Fitting a nanobody to the helix and strand face of an acylphosphatase

How does a small antibody domain hold a surface that is greasy in one place and charged a few residues away? That is the problem here. The target is an acylphosphatase from Methanomicrobiales, possibly one domain of a longer protein. The face in question pairs a helix, carrying I75, S76 and Y79 beside the acidic E72, with a strand running through R87, I89 and T91. L22 adds a greasy patch, and the strand's exposed backbone offers hydrogen bonds. A binder must bury the oily parts without stranding the charged ones.

The binder is a nanobody, which reaches its target mainly through three loops, CDR1, CDR2 and CDR3. Residues are numbered straight along each chain as shown, not by an antibody scheme.

Target: MQVSPDTSQNAGFSRNNATITLKIEISGHVQNIGFRACARKIAVHLGVTGEVMNLAGGAVLITARGEAFVLEKFISMLYGCPRAVIRGIATKEVDTGDFSDFMVRRGLFSK
Starting nanobody: QVQLQESGGGLVQAGGSLRLSCAASGNTISNRMMGWYRQAPGKEREFVAAIISDGGTHYADSVKGRFTISRDNAKNTVYLQMNSLKPEDTAVYYCASIVPQYWGQGTQVTVSS

Computed backbone of the complex, before any changes:
């Protein structure tokens, strides 16, 4: 018998004020349209730290650190970036990433 | 951890309507970004709609004006109301949490012309 609240019941949804780091992969028509600059503007506005870069194949990878509900707002506002057509968002919480600002990075390779 | 179960799929004539439900168990979704995605045969899974913690909503251009995402916090359930259905809406529809991402099992929607 579980005698205390544990991570099995609360892991994904009870930690609204915890600071986390997400890898966010965004697919769609999101490269070469100013999307990374838009993401940086939104991140600065919300106090989200991290970085954004283009990936091979056309996706954009964002590493973003903030409280979970702020990161939800951040992702929501990306849909408003001009010319962007977001067809998919994949997220994964990661333990890495200690950022003082939010920077646009060159990708690991260019197209 | 949350478990998500979709229901409400089926066969419907073009122009018709369906409402999909996504029941969550194991945790509350009332303060979480939730979404609907779909995957047609031979295509990649694509975004359909999302609802964020403050109630804001977002839609793919292909469904805007026809589909409405909503949430009933008392029932821990997210809905997708799909109106004016077209054959190109045929797909398996998945409910998902987004931050962090967990997927439901999917429900088939088939729109016949």
């Amino acid at each position: 018998m579980q005698v205390s609240p544990d991570t099995s019941q609360n892991a994904g949804f009870s930690r609204n004020n915890a600071t986390i780091t997400l890898k966010i992969e965004i697919s769609g028509h999101v490269q070469n349209i100013g999307f990374r600059a838009c993401a940086r503007k939104i991140a600065v506005h919300l106090g989200v730290t991290g970085e954004v870069m283009n990936l091979a194949g056309g996706a954009v990878l964002i590493t973003a650190r903030g409280e979970a509900f702020v990161l939800e707002k951040f992702i929501s506002m990306l849909y408003g970036c001009p010319r962007a057509v977001i067809r998919g968002i994949a997220t994964k919480e990661v333990d890495t990433g200690d950022f003082s600002d939010f920077m646009v990075r060159r990708g690991l390779f260019s197209k | 951890q949350v478990q998500l179960q979709e229901s409400g799929g089926g066969l419907v004539q073009a122009g018709g309507s369906l409402r999909l439900s996504c029941a969550a168990s194991g945790n509350t979704i009332s303060n979480r970004m939730m979404g609907w995605y779909r995957q047609a045969p031979g295509k990649e899974r694509e975004f359909v709609a999302a609802i964020i913690s403050d109630g804001g909503t977002h839609y793919a251009d292909s469904v805007k004006g026809r589909f409405t995402i909503s949430r009933d916090n008392a029932k821990n359930t997210v809905y997708l109301q799909m109106n004016s259905l077209k054959p190109e809406d045929t797909a398996v529809y998945y409910c998902a949490s987004i931050v962090p991402q967990y997927w439901g099992q999917g429900t088939q929607v088939t729109v016949s012309s």

Every structure here is a computed model, and designs are ranked by predicted interface scores, not by measured affinities. Each design below is compared with the working design, meaning the best so far. Try guessing each answer before reading on.

What happens with two mutations together, N to L at position 31 in CDR1 and H to Y at position 58 in CDR2? The design scores below the working design, which stays as it is. In the working design, H58 hydrogen-bonds to the side chain and backbone of the target's S76 and packs against S76 and Y79, while N31 only grazes N16 and E72. The new design has no reliably predicted placement. Losing histidine's polar contacts may matter, but the pair cannot be separated.

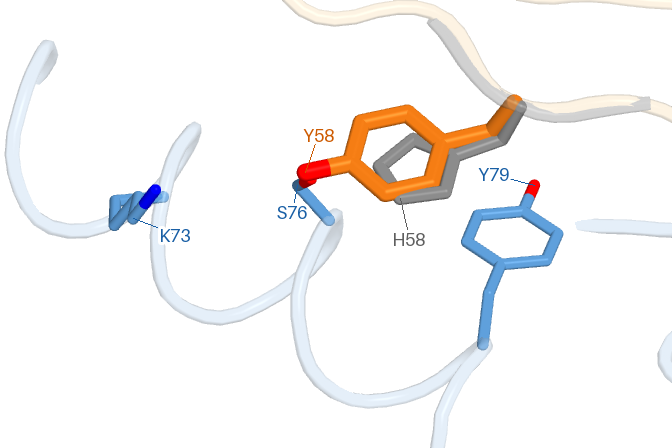
H to Y at position 58, laid onto the earlier design's pose, near target residues K73, S76 and Y79 (old side chain gray, new one orange, target blue). Only one of the repeated predictions is pictured each time, with dashes for its possible hydrogen bonds; the text goes by what most predictions agree on, which may be fewer bonds.

What if CDR1 takes three mutations, G to L at 26, T to M at 28 and M to D at 33? This design also scores below the working design, and nothing is carried forward. M33 packs on the target's E72 and I75, and its backbone hydrogen-bonds to E72. G26 has no steady contact and T28 only a slight one, with F13. Aspartate would put a negative charge beside acidic E72, a likely source of trouble, though the other two mutations may contribute.

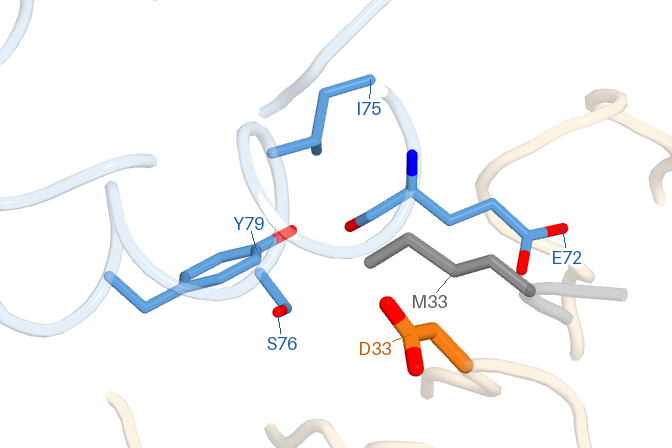
M to D at position 33, with target residues E72, I75, S76 and Y79.

Can a larger aromatic ring serve at position 99 in CDR3, with V to W? It scores below the working design, which is kept. V99 packs on the target's L22 and E72, and with tryptophan the model no longer settles on a dependable pose. This mutation stands alone, so the drop belongs to it. The likeliest reason is size: tryptophan is far bulkier than valine.

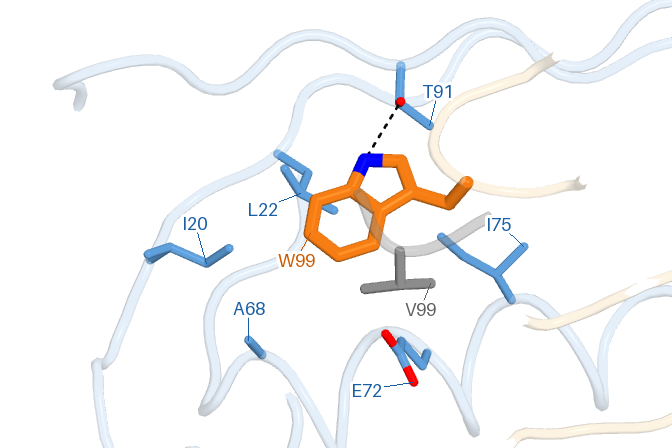
V to W at position 99, with target residues I20, L22, A68, E72, I75 and T91.

How much does the side chain at position 52 in CDR2 matter, if I becomes A? The design scores level with the working design, so the original isoleucine stays. I52 packs on the target's S76, and the smaller alanine merely brushes it. That contact seems to count for little in this pose.

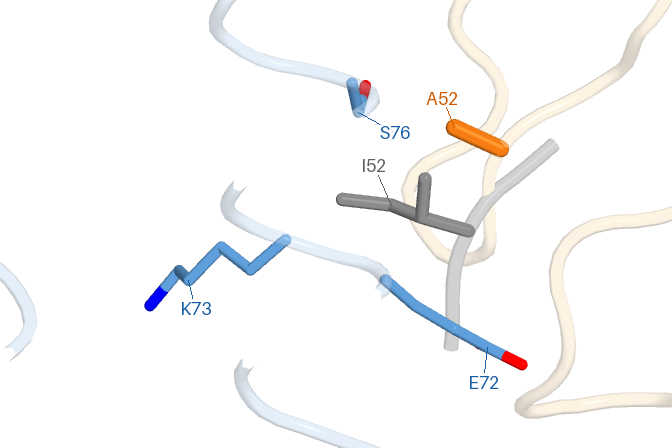
I to A at position 52, with target residues E72, K73 and S76.

And position 58 again, this time H to G alone? It scores below the working design, and H58 remains. Glycine has no side chain, so it cannot supply the hydrogen bonds to S76 or the packing on S76 and Y79, and the predicted placement becomes unreliable. Here the loss can be assigned to position 58 itself.

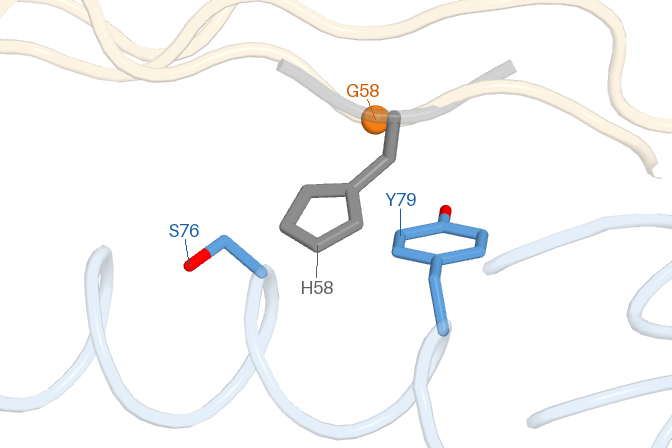
H to G at position 58, with target residues S76 and Y79.

What do G to I at 26 and N to P at 27, both in CDR1, do together? This design scores above the working design and replaces it. The gain is not under the new side chains: I26 has no steady contact, and P27 gives up N27's packing on the target's N10 and F13. Elsewhere, R32 now packs on F69, and S53 hydrogen-bonds to E72 through both backbone and side chain. Those new contacts may explain the rise, but not which mutation brings it.

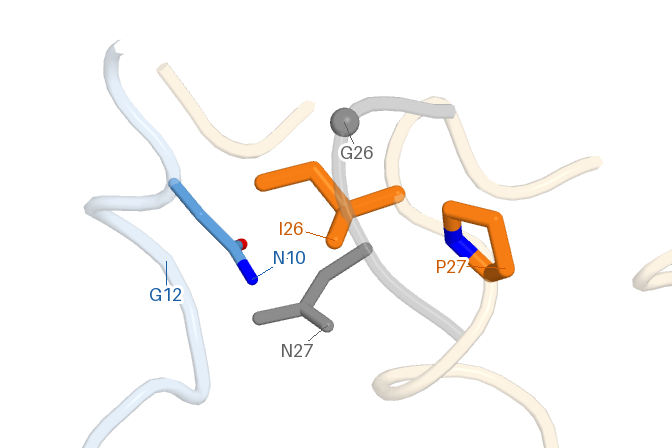
N to P at position 27 and G to I at position 26, with the old binder laid onto the new pose, near target residues N10 and G12.

Now three at once: D to H at 54 in CDR2, with V to G at 99 and Y to M at 102 in CDR3? The design scores far below the working design and is dropped. V99 now packs on the target's L22, A68 and E72, whereas D54 only skims K73 and Y102 has no steady contact. No trustworthy pose emerges. Stripping the greasy side chain from position 99 is a plausible main cause, but not an isolated one.

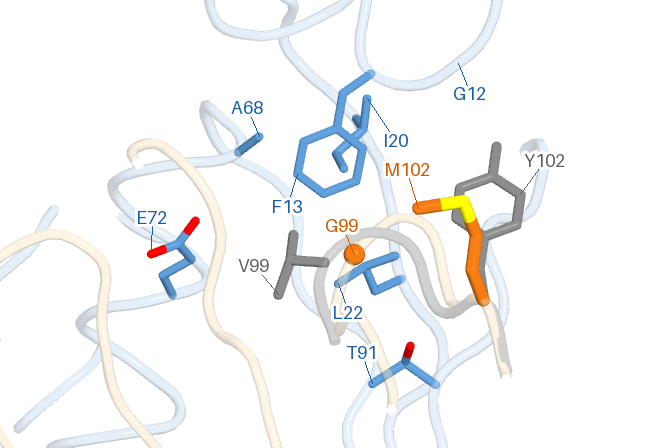
V to G at position 99 and Y to M at position 102, laid onto the earlier design's pose, near target residues G12, F13, I20, L22, A68, E72 and T91.

What follows from I to M at 52, S to R at 97 and Q to N at 101? This design scores far above the working design and takes its place. The whole pose shifts. M52 packs on the target's Y79 instead of S76, and N101 packs on T91 and hydrogen-bonds to the backbone of E93, where Q101 had bonded to the backbone of T91. R97 has no steady contact. F47 and I98 now pack on I89, and D61 on R87, while S53 loses its hydrogen bonds to E72. The broader strand contact may outweigh that loss, but the credit belongs to the trio.

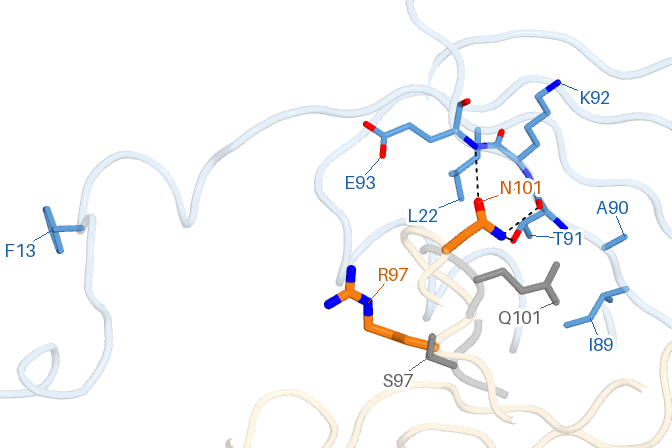
Q to N at position 101 and S to R at position 97, with target residues F13, L22, I89, A90, T91, K92 and E93.

Does a charge help at position 101, with N to D? The design scores above the working design and becomes the new one. D101 keeps the packing on the target's T91 and the hydrogen bond to the backbone of E93, and adds packing and a salt bridge with K92. P100 also comes to pack on E93. As the only mutation, it earns the credit, most likely because its negative charge meets a positive lysine.

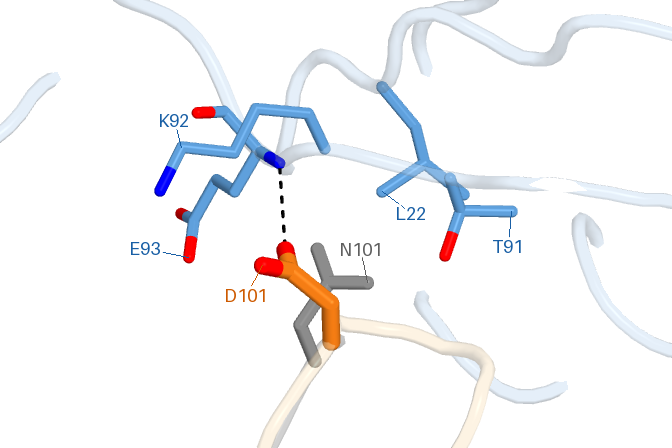
N to D at position 101, with target residues L22, T91, K92 and E93.

What of H to F at 58, V to E at 99 and D to L at 101? It scores far below the working design, which stands. In the current pose H58 packs on the target's Y79, and V99 sits against L22, A68, L71 and E72. The modelled placement is no longer dependable. Glutamate brings charge to a largely greasy spot beside acidic E72, and leucine cannot pair with K92; either could hurt, and the shares are unknown.

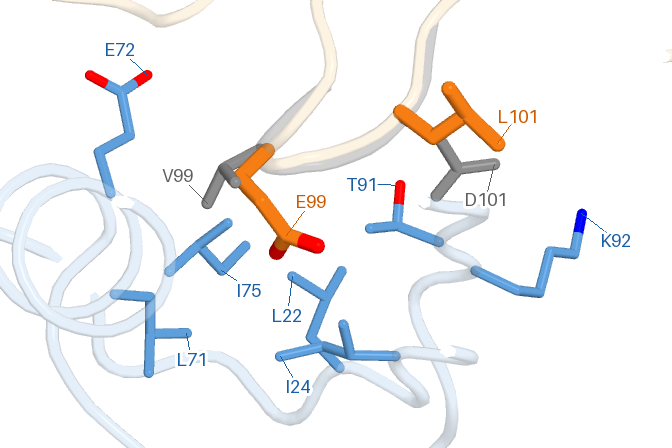
D to L at position 101 and V to E at position 99, laid onto the earlier design's pose, near target residues L22, I24, L71, E72, I75, T91 and K92.

Would H to V at 58, V to H at 99 and D to Q at 101 be gentler? This design, too, scores far below the working design, and is not kept. Glutamine is polar but uncharged, so it cannot make the salt bridge to the target's K92, and histidine is a more polar fit for the greasy patch around L22 and L71. The model again finds no firm pose, and the three effects stay tangled.

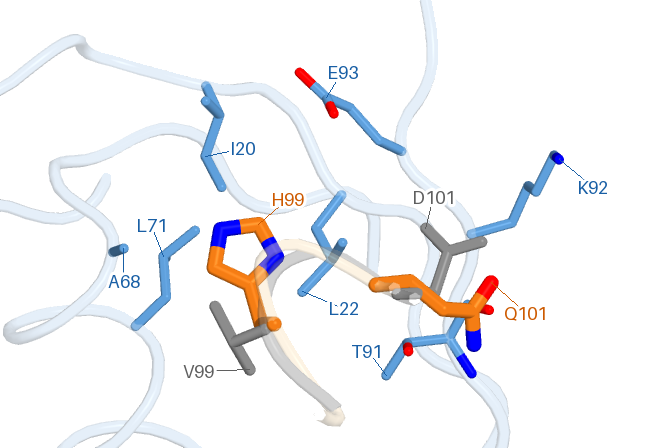
V to H at position 99 and D to Q at position 101, laid onto the earlier design's pose, near target residues I20, L22, A68, L71, T91, K92 and E93.

What about the milder pair, M to L at 33 in CDR1 and S to A at 53 in CDR2? It scores far below the working design, which remains. Yet L33 keeps the packing on the target's E72 and I75 and the backbone hydrogen bond to E72, and A53 grazes E72 just as S53 did. The visible losses lie in CDR3: D101's salt bridge with K92 and I98's packing on I89. The local contacts do not explain why these disappear.

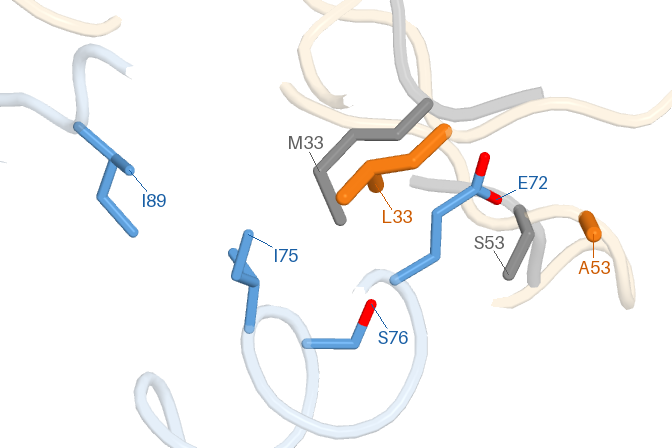
M to L at position 33 and S to A at position 53, with target residues E72, I75, S76 and I89.

How does the design take M to F at 52, Y to I at 59 and V to T at 99? It scores far below the working design, so none of the three is adopted. F52 actually adds packing on the target's S76 to that on Y79, and I59 loses only a faint touch on R87. T99, however, drops A68 and L71, and the D101 salt bridge with K92 goes as well. Threonine's extra polarity may suit the greasy patch less, but the mutations came as a set.

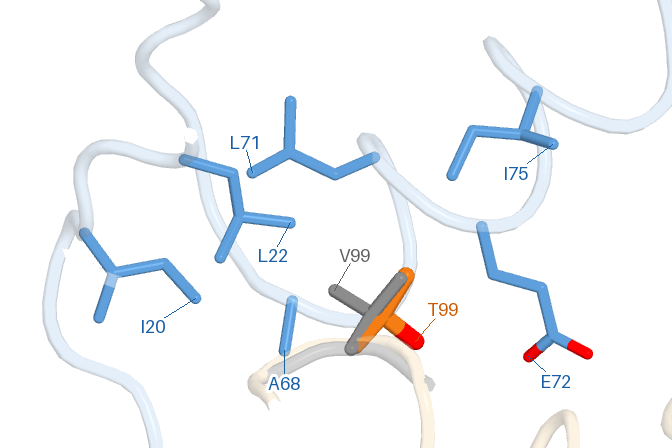
V to T at position 99, with target residues I20, L22, A68, L71, E72 and I75.

What if D becomes G at 54, Y becomes F at 59 and P becomes Y at 100? The result scores far below the working design, and P100 stays. D54 and Y59 make only light contact, with the target's S76 and R87, while P100 packs on I20 and E93. No reliable pose is predicted. Tyrosine's much greater bulk at position 100 is a reasonable suspect, not a proven one.

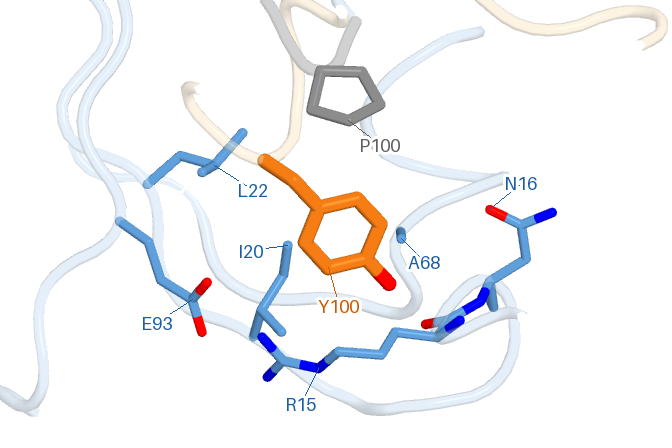
P to Y at position 100, with target residues R15, N16, I20, L22, A68 and E93.

Two neighbors in CDR3 next: I to N at 98 and V to I at 99? This design scores far below the working design and is set aside. I98 packs on the target's I89 and T91, and its backbone hydrogen-bonds to T91. Asparagine swaps a greasy side chain for a polar one there, which may be costly. Isoleucine at 99 stays greasy but is larger than valine, and its own effect cannot be read from this pair.

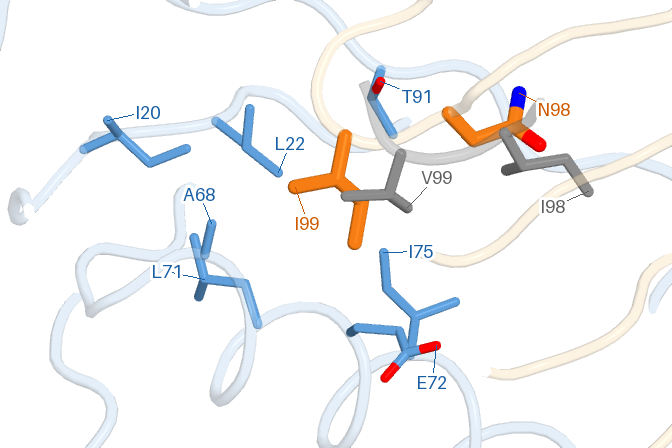
V to I at position 99 and I to N at position 98, with target residues I20, L22, A68, L71, E72, I75 and T91.

And H to D at 58 with I to Q at 98 and V to A at 99? It scores far below the working design, which holds its place. Position 58 loses the ring that packs on the target's Y79, 98 trades grease for polarity beside I89, and 99 shrinks against L22 and L71. Any of these could weaken the predicted fit, and the pose is not dependable enough to say which does.

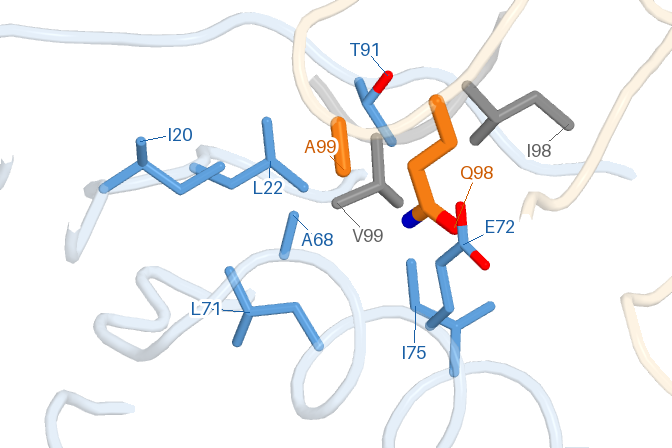
V to A at position 99 and I to Q at position 98, laid onto the earlier design's pose, near target residues I20, L22, A68, L71, E72, I75 and T91.

Does the charge alone suffice at 101, with D to E there and M to L at 33? The design scores far below the working design, and neither mutation is carried forward. Glutamate has the same charge as aspartate but a longer side chain, so length may matter opposite the target's K92. Leucine at 33 came along, though, so the cause stays open.

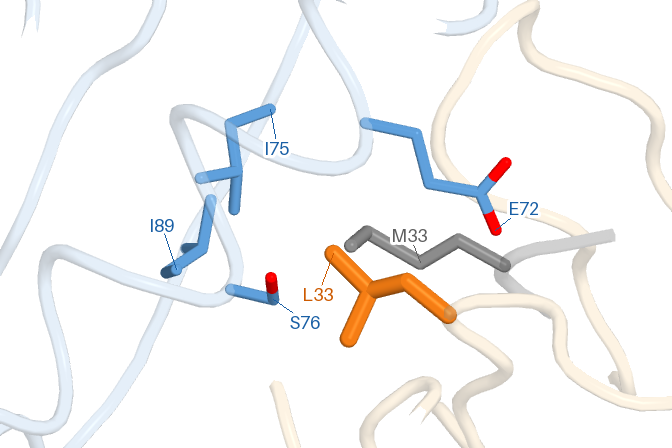
M to L at position 33, with target residues E72, I75, S76 and I89.

The best design overall is therefore the one that gained D101. It differs from the start by I26, P27, M52, R97 and D101, and scores far above it.

Final nanobody: QVQLQESGGGLVQAGGSLRLSCAASIPTISNRMMGWYRQAPGKEREFVAAIMSDGGTHYADSVKGRFTISRDNAKNTVYLQMNSLKPEDTAVYYCARIVPDYWGQGTQVTVSS

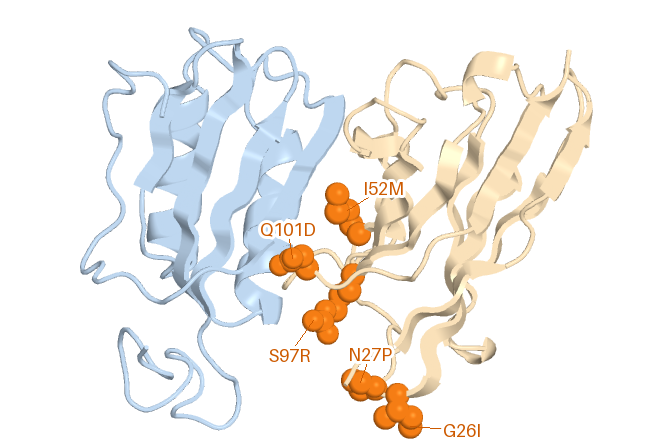
The whole final complex, target pale blue and binder pale orange, with the side chains that differ from the start as orange spheres.

What, then, does this target want from a binder? The predictions favor a compact, greasy CDR3 center. V99 fills the patch formed by the target's L22, A68, L71 and E72; tryptophan alone lowers the score, and every design with G, E, H, T, I or A there also falls, though always in company. Beside it, keep I98 greasy against I89 and T91, and P100 compact against I20 and E93; the evidence for both comes from grouped mutations.

At position 101, the predictions favor a short acid. D beats N on its own by reaching K92, while L, Q and E appear only in losing groups. In CDR1, keep M33 against E72 and I75, and avoid a negative charge there; R32 suits E72 better, forming a salt bridge in the final model. D61 does the same with the target's R87. In CDR2, keep H58: glycine alone scores lower, and Y, F, V and D fare no better in groups. Position 52 is more forgiving, with alanine level in the starting pose and methionine, which packs on Y79, part of a winning trio. Above all, avoid excess bulk or stray polarity in the greasy center, and place charge only where an opposite charge can meet it.